# Mutating a nanobody against a bacterial class IV adenylate cyclase

Target, a bacterial class IV adenylate cyclase: MVDMSRGSPHNVSHGCMVHVWSNLTRGRSSRRFGSRRRTLYPRRMNDTGIETELKIPVNDLAAVRANLATLDASLISESAREENLLLDTADRELSGRGCVLRLRRHGARRILTFKGPATYDGHIKVRPEHELEIEDLETMLTVFEALGFAGVVRYEKDRETWRINDAEVVLDHTPMGDFVEVEGPPELIGSVARSLGLDPSDAVRGSYISLWSEFRARHPELDLPPDMVFGP

Starting nanobody, numbered sequentially along its chain: QVQLVETGGGLVQPGGSLKLSCAASGSISSGFVMGWYRQAPGKQRELVATMLSNGSTGSEDSVKGRFTISRDNAKNTVYLQMNSLKPEDTAVYYCNAGGRLFSGENYWGQGTQVTVSS

Predicted complex (target, then binder):
């Protein structure tokens, strides 16, 4: 029997996993009442909840950084360790559907992210993405654990963030090498990548975790761990 | 500090069964996610089965219905019951205990060999 009551949330119990978060809300605000307030991070340029990006391996992040400075791009965030925990059921039902549920710590920011399945328009990755800054990672994890999820994959990188026009450019240093991601309107990100000395046709498919899995497979003698984390 | 020690591996014929044990020495916090992984020669270590902190379990599609992860909290031990074994299950099996959030706690055993051959 299906309950079709108006406005009801999806019914969830332990063991009923993948329907819980259909109503995530995006928002931007800065609150002031006579004291210093934490500013919520702005939404992306459009309200569709769609991520469009290129991910390009690079040999020299410093050269890309120099090009950004020459083009008078704005530094948004200096390089800081980004720590990521992917949440899933014990049977990996979210990843099996091509989805991502993630808790992230990056500098002072604490971020909850959901991503839907990716598709590709040439080299450009396109996927639904919903993101929210949160106050407390431990409490959020506790909520998800009560709903049947747990942290199942961990990964780290050092991320520096720039903006040029309506595009965001991130410089990522990871345990498997360096990458640049260019995110923004699909008609813009190719030209932005070229202005940085990068070739959009060099963009790779996949997530950092799928790329890490491929990297590990090519280097079985190193016995690399399943998590993409920097060494001790 | 936590040390994980796997036992129970061995040689078994196709269709046979084995039960692996992973005994933990030291304190494992209640927030740990426990897992079994395996590594065949020349291949990367891959997930086989997971136990969440609340006791729910799951397994990779290739072993679903054949392998079952379980836990005895009084003995601080996690098990992998392996039934209907196939030659492709031949691998070194590793126990893993992953800490909560970004604690950095992540422990691996040294592994136990399982060989499925006639």
């Amino acid at each position: 029997m299906v309950d079709m009551s108006r406005g009801s949330p999806h019914n969830v119990s332990h063991g009923c996993m993948v329907h819980v978060w259909s109503n995530l809300t995006r928002g931007r605000s800065s609150r002031r009442f006579g004291s210093r307030r934490r500013t919520l991070y702005p939404r992306r340029m459009n309200d569709t909840g769609i991520e469009t990006e290129l991910k390009i391996p690079v040999n020299d992040l410093a050269a890309v950084r120099a090009n950004l400075a020459t083009l008078d791009a704005s530094l948004i965030s200096e390089s800081a360790r980004e720590e990521n925990l992917l949440l899933d059921t014990a049977d990996r039902e979210l990843s099996g559907r091509g989805c991502v549920l993630r808790l992230r710590r990056h500098g002072a920011r604490r971020i909850l992210t959901f991503k839907g399945p990716a598709t590709y328009d040439g080299h450009i990755k396109v996927r639904p993405e919903h993101e929210l800054e949160i106050e407390d990672l431990e409490t959020m994890l506790t909520v998800f654990e009560a709903l049947g999820f747990a942290g199942v994959v961990r990964y780290e990188k050092d991320r520096e963030t720039w903006r040029i026009n309506d595009a965001e450019v991130v410089l990522d240093h990871t345990p498997m090498g360096d990458f640049v991601e260019v995110e923004g309107p699909p008609e813009l990100i190719g030209s932005v990548a070229r202005s940085l000395g990068l070739d959009p046709s060099d963009a790779v498919r996949g997530s950092y975790i799928s790329l890490w899995s491929e990297f590990r497979a090519r280097h079985p003698e190193l016995d690399l761990p399943p998590d993409m984390v920097f060494g001790p | 500090q936590v040390q994980l020690v796997e036992t129970g591996g061995g040689l078994v014929q196709p269709g046979g069964s084995l039960k692996l044990s992973c005994a933990a020495s030291g304190s494992i916090s209640s927030g740990f996610v426990m897992g079994w992984y395996r590594q065949a020669p020349g291949k990367q270590r891959e997930l086989v089965a997971t136990m969440l902190s609340n006791g729910s379990t799951g397994s990779e599609d290739s072993v679903k219905g054949r392998f079952t992860i379980s836990r005895d909290n009084a003995k601080n031990t996690v098990y992998l019951q392996m039934n209907s074994l196939k030659p492709e299950d031949t691998a070194v099996y590793y126990c893993n205990a992953g800490g909560r959030l970004f604690s950095g706690e992540n422990y691996w055993g040294q592994g136990t060999q399982v060989t499925v051959s006639s």

All structures and outcomes here are computed predictions, with no experimental check.

## 1. L52Y/S56D

Problem: In the nanobody's CDR2, L52 rests against target A90 and A150, and S56 grazes A90. What does L52Y/S56D do?

Solution: The mutant ranks far lower, and the starting design remains the parent. The nanobody binds in a different pose, with Y52 against target P225 and P226, and D56 against P226. The original nonpolar patch may not accept these more polar side chains.

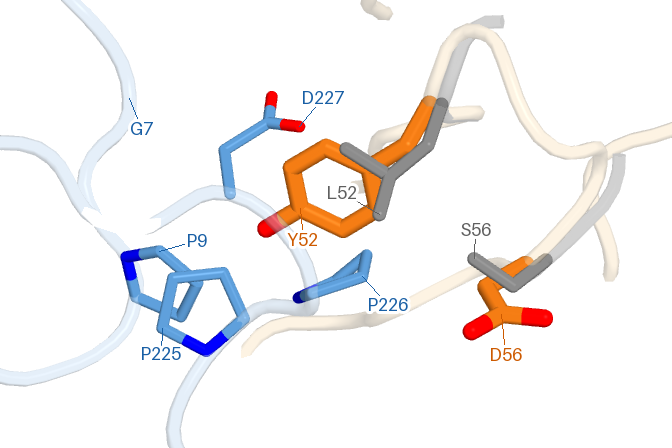
L52Y/S56D near target P225, P226 and D227, with the old binder laid onto the new pose (old side chains gray, new ones orange, target residues blue). These views use one predicted model apiece and draw its polar contacts as dashes; a bond that most other predictions lack is treated as absent in the text.

## 2. L52F/S103D

Problem: Binder L52 touches target A90 and A150, while S103 in CDR3 has no stable partner. How does L52F/S103D fare?

Solution: It outperforms the parent in silico and replaces it. F52 keeps both alanine contacts and adds target D88, T89, F149 and V152. D103 makes no lasting contact, but binder N106 gains a hydrogen bond to target D227. Broader packing may help, though neither mutation is tested alone.

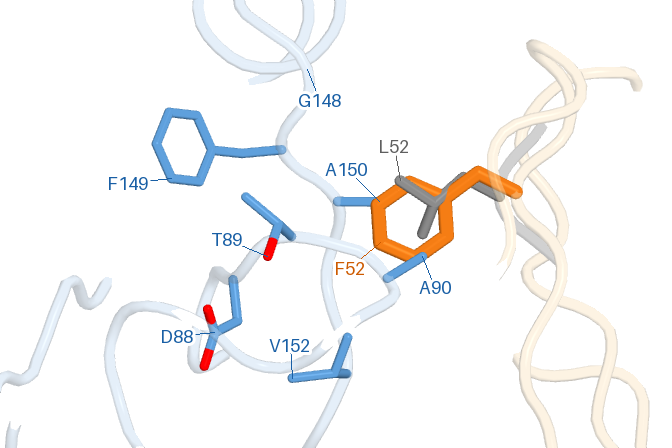
L52F among target D88, T89, A90, F149, A150 and V152.

## 3. S30R/S56T/G104A/N106F

Problem: Binder S30 has no steady contact and S56 brushes target A90. The G104 backbone hydrogen-bonds to target R154, and N106 to target D227. What follows from S30R/S56T/G104A/N106F?

Solution: Predicted affinity falls sharply, so the parent stays. F106 lies against target R154, D227 and V229, but its ring cannot replace the hydrogen bond. The pose shifts, and binder Q39 loses its bond to target D223. These polar losses may outweigh the added packing.

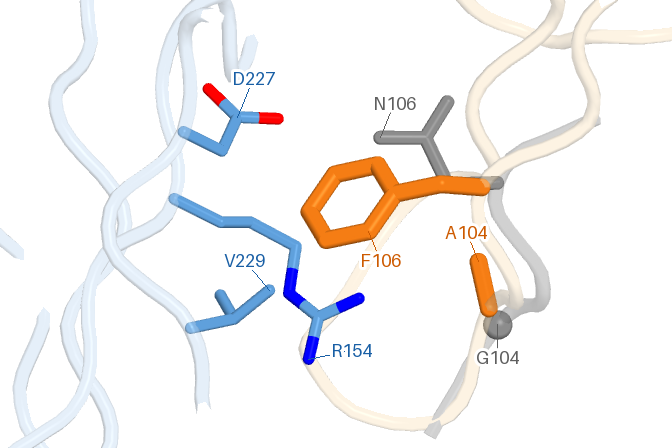
N106F and G104A beside target R154, D227 and V229.

## 4. G98K/E105P

Problem: Neither G98 nor E105 in CDR3 touches the target consistently. What is the effect of G98K/E105P?

Solution: The pair is predicted to be tolerated, with about the same rank, and is not kept. K98 forms a salt bridge with target D227, and the P105 backbone bonds to target R154. Losses in CDR2 may offset this: T50 releases target R92, and F52 leaves target T89 and F149.

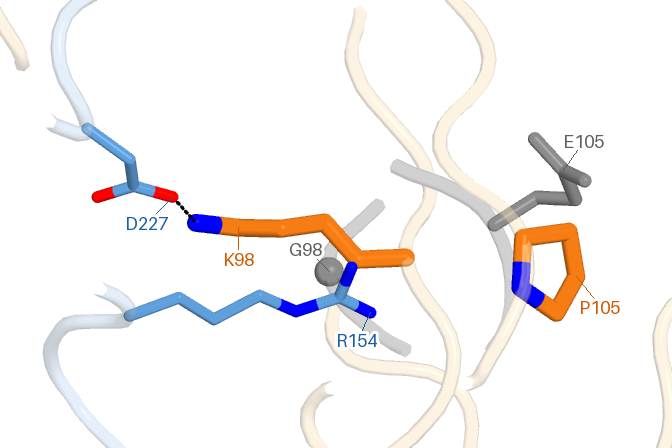
G98K/E105P with target R154 and D227.

## 5. G58T/R100H

Problem: R100 in CDR3 forms salt bridges with target E138 and E145 and a hydrogen bond with T142. Binder G58 skims target A90 and D91. Where does G58T/R100H rank?

Solution: Far lower than the parent, which is retained. No reliable pose emerges, so new contacts cannot be read. Histidine is shorter than arginine and mostly uncharged, probably a poor match for these glutamates, although G58T may contribute.

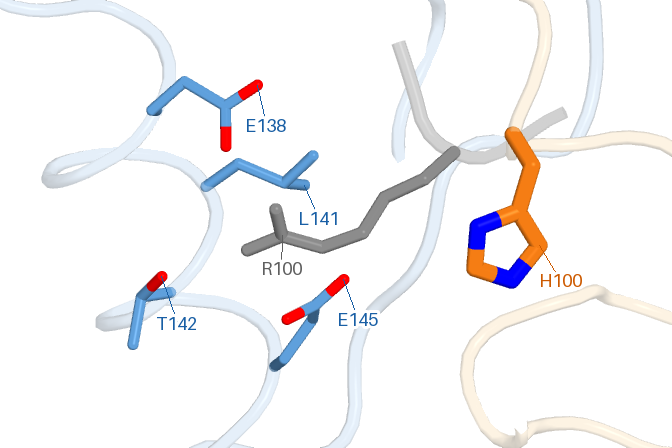
R100H laid onto the parent's pose, by target E138, L141, T142 and E145.

## 6. F52S/L101F/F102H/N106D

Problem: Binder F52 covers the target's A90 and A150 patch, and N106 bonds to target D227. In CDR3, L101 touches target E138 and L141, while F102 nestles among target residues including L85 and L137. What does F52S/L101F/F102H/N106D bring?

Solution: The combination is predicted to be severely damaging and is dropped. The nanobody cannot be placed with confidence. Replacing two phenylalanines with polar residues plausibly removes important hydrophobic packing, but the four effects cannot be separated.

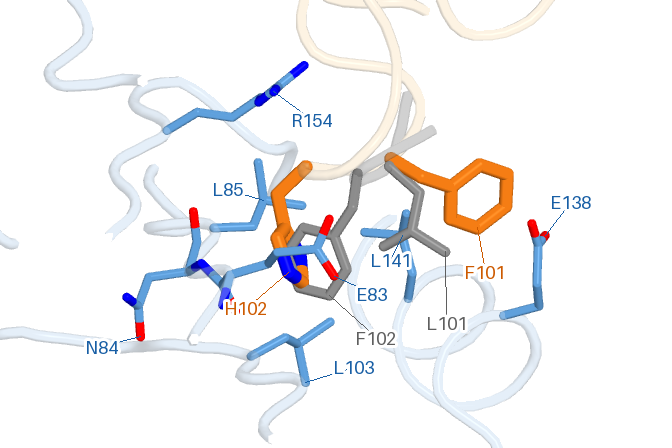
F102H and L101F laid onto the parent's pose, near target E83, N84, L85, E138 and L141.

## 7. T50I/R100K

Problem: T50 in CDR2 hydrogen-bonds to target R92, and binder R100 pairs with target E138 and E145. How does T50I/R100K compare?

Solution: It is far inferior by the score, leaving the parent in place. Its pose is uncertain. Lysine keeps the charge but lacks arginine's broad hydrogen-bonding group, and isoleucine lacks threonine's hydroxyl. Either loss could be responsible.

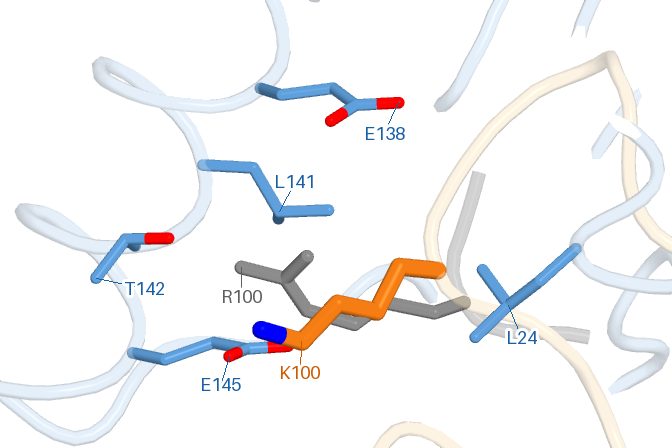
R100K with target E138, L141, T142 and E145.

## 8. T50Y/L101H

Problem: Binder T50 bonds to target R92, and L101 leans on the target helix at E138 and L141. What happens with T50Y/L101H?

Solution: The mutant underperforms heavily in silico and is discarded. Y50 bonds to the backbone of target A90 instead, and H101 bonds to target E138. Despite gains elsewhere, binder K64 loses its salt bridge to target D91, and R100 its bond to target T142. The new bonds may not repay the cost of burying a polar ring where leucine sat.

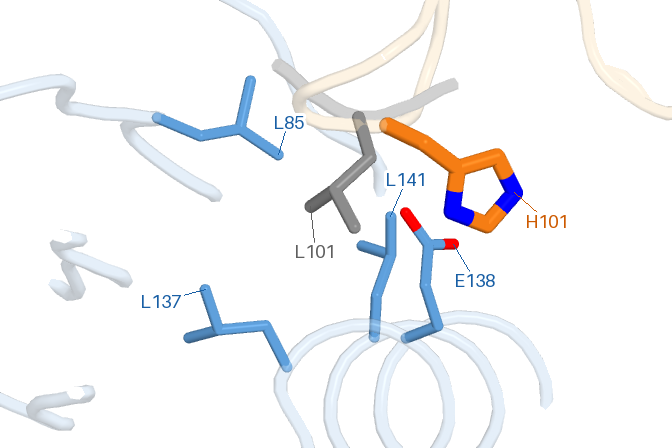
L101H beside target L85, L137, E138 and L141.

## 9. G31I/F32G/M34L/G98K

Problem: G31, F32 and M34 in CDR1, like G98 in CDR3, have no persistent target contacts. What comes of G31I/F32G/M34L/G98K?

Solution: Predicted affinity rises, and this mutant becomes the parent. K98 pairs with target D227 and hydrogen-bonds to the backbone of target V152. The mutated CDR1 residues still make no stable contact. Since G98K brings no net gain in mutant 4, its setting seems to matter, perhaps through the shape of CDR1.

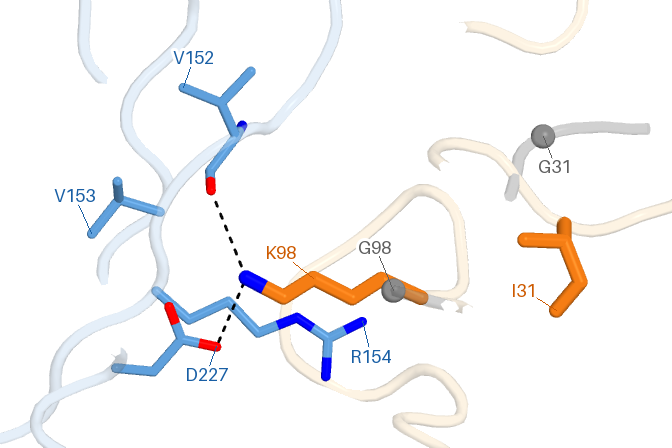
G98K and G31I, shown with target V152, V153, R154 and D227.

## 10. F52L/E105P

Problem: Binder F52 spreads over the target's A90 and A150 patch, and the E105 backbone now bonds to target R154. How does F52L/E105P perform?

Solution: It is superior by the score and is carried forward. L52 holds target T89, A90, F149 and A150 but gives up D88 and V152, and binder V33 now touches V152. P105 keeps the backbone bond. Proline may stiffen CDR3 in a useful shape while V33 makes up for the smaller leucine.

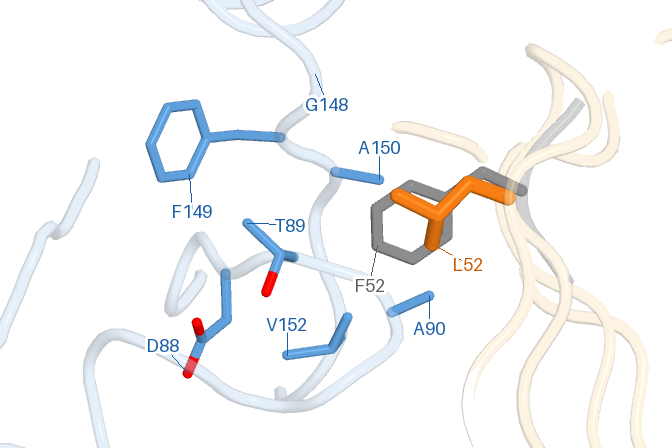
F52L among target T89, A90, F149, A150 and V152.

## 11. V33S/T50K/L101S/F102K

Problem: Binder V33 touches target V152, T50 bonds to target R92, and L101 and F102 cover a target surface including L85, L137 and L141. What does V33S/T50K/L101S/F102K do?

Solution: Predicted affinity falls steeply, and the parent is kept. No dependable binding pose is found. Three hydrophobic side chains disappear, and the lysines would sit near target R92, R105 and R154, so lost packing and charge repulsion are both plausible causes.

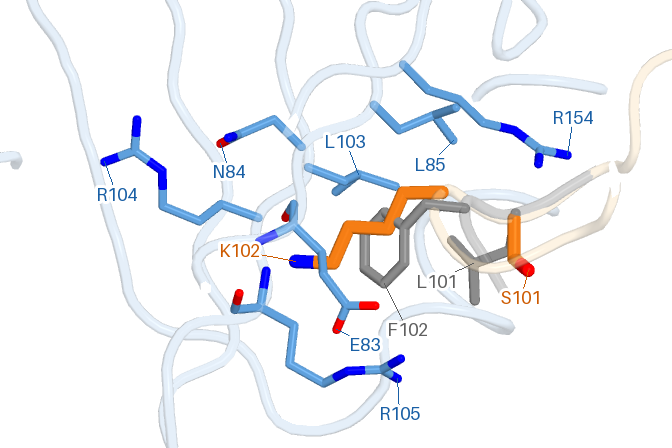
F102K and L101S laid onto the parent's pose, near target L85, R104, R105 and R154.

## 12. G104L/N106D

Problem: In CDR3, the G104 backbone bonds to target R154, and N106 to target D227. Where does G104L/N106D land?

Solution: It ranks about level with the parent and is not adopted. L104 preserves the backbone bond. D106 gains a salt bridge with target R154 but sits close to the target's negatively charged D227, so attraction and repulsion may roughly cancel.

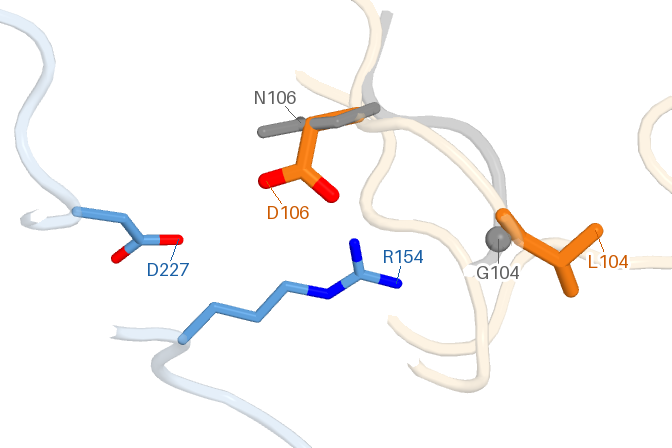
G104L/N106D beside target R154 and D227.

## 13. V33G/L52I

Problem: Binder V33 meets target V152, and L52 meets target T89, A90, F149 and A150. What is the result of V33G/L52I?

Solution: The mutant ranks far lower and is set aside. G33 loses contact, and I52 reaches only target A90 and A150. Binder T50 and S59 also lose their hydrogen bonds to target R92 and D91. Thinner packing probably loosens this side of the interface.

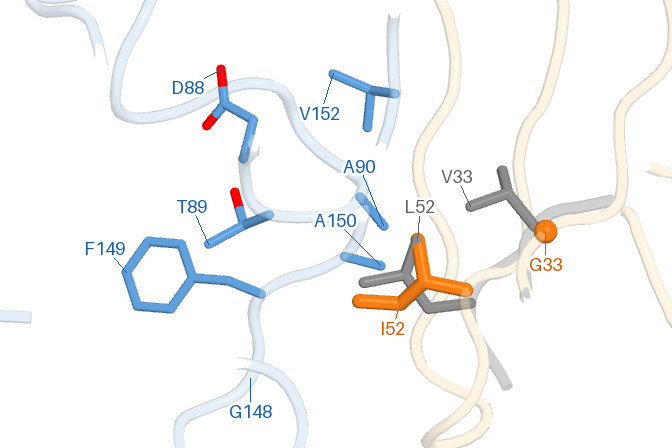
V33G/L52I near target T89, A90, F149, A150 and V152.

## 14. L52F/S53G/G99P/P105A

Problem: Binder L52 occupies the target's A90 and A150 patch, S53 has no regular partner, and the G99 and P105 backbones bond to target R154. How does L52F/S53G/G99P/P105A fare?

Solution: It underperforms in silico, so the parent stands. F52 again reaches target D88 and V152, but P99 and A105 only graze target R154, and binder V33 leaves V152. Moving the proline may bend CDR3 out of its hydrogen-bonding shape.

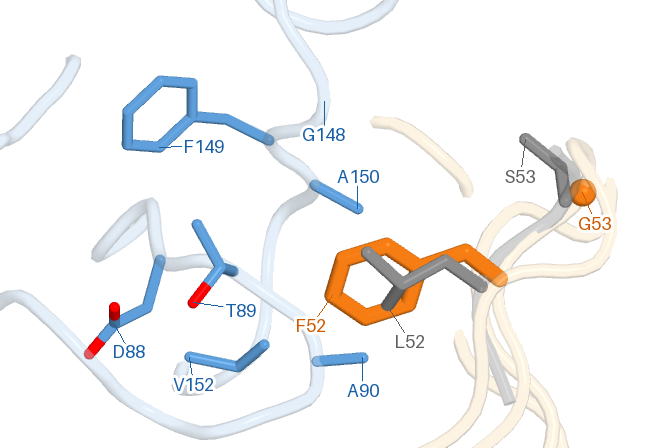
L52F and S53G near target D88, A90, F149, A150 and V152.

## 15. L52F/G58R/K98Q/G104A

Problem: Binder L52 rests on target A90 and its neighbours, and G58 brushes target A90 and D91. K98 engages target V152, R154 and D227, and the G104 backbone bonds to R154. What does L52F/G58R/K98Q/G104A yield?

Solution: The set is predicted to be damaging and is not kept. Q98 loses the salt bridge and hydrogen bond, A104 loses contact, and F52 touches target A90, A150 and V152. R58 bonds to the backbone of target A90 but approaches the target's positive R92. Lost CDR3 contacts and repulsion may both contribute.

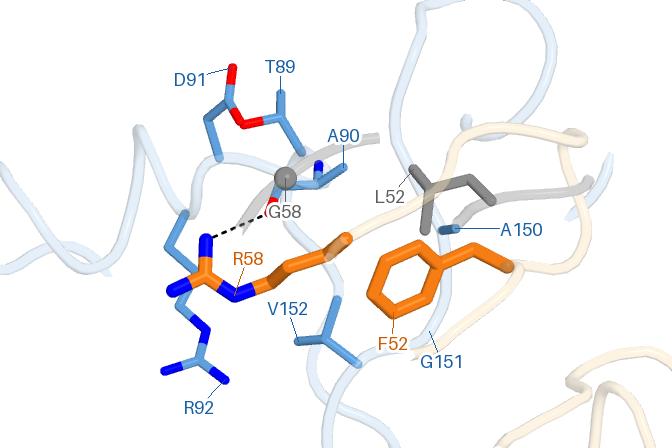
L52F and G58R near target A90, D91, R92, A150 and V152.

## The final design and what the target wants

The best design is mutant 10, which ranks far higher than the start and differs from it by G31I/F32G/M34L/G98K/S103D/E105P.

Final sequence: QVQLVETGGGLVQPGGSLKLSCAASGSISSIGVLGWYRQAPGKQRELVATMLSNGSTGSEDSVKGRFTISRDNAKNTVYLQMNSLKPEDTAVYYCNAKGRLFDGPNYWGQGTQVTVSS

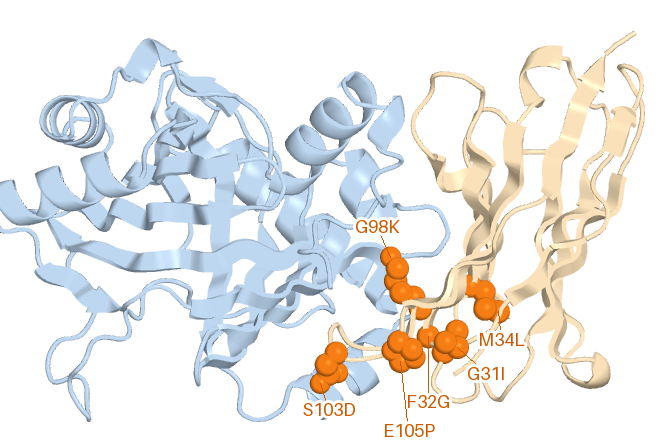
The whole final complex, with the target pale blue, the binder pale orange and side chains that differ from the start as orange spheres.

Since every mutant combines mutations, preferences at single positions are inferences. At the CDR3 tip, the predictions favor arginine at 100 for target E138 and E145, with hydrophobic L101 and F102 over target L141, L137 and L85. Nearby, binder K98 and N106 engage target D227, and D103 pairs with target R105. The loop's shape appears important, because the backbones of binder G99, L101, G104 and P105 all bond to target R154.

On the target's A90, A150 and V152 patch, the predictions favor nonpolar packing from binder V33 and L52, with phenylalanine at 52 workable in some settings. Binder T50, S59 and K64 add polar contacts to target R92 and D91. The framework contributes too: Y37 and W108 lie against target P226, while Q39, Q44 and R45 reach target R216 or D223.

The predictions argue against replacing R100, making 101 or 102 polar, thinning the packing at 33 and 52, losing the threonine at 50, placing positive charge beside target R92, and disturbing the CDR3 backbone around target R154.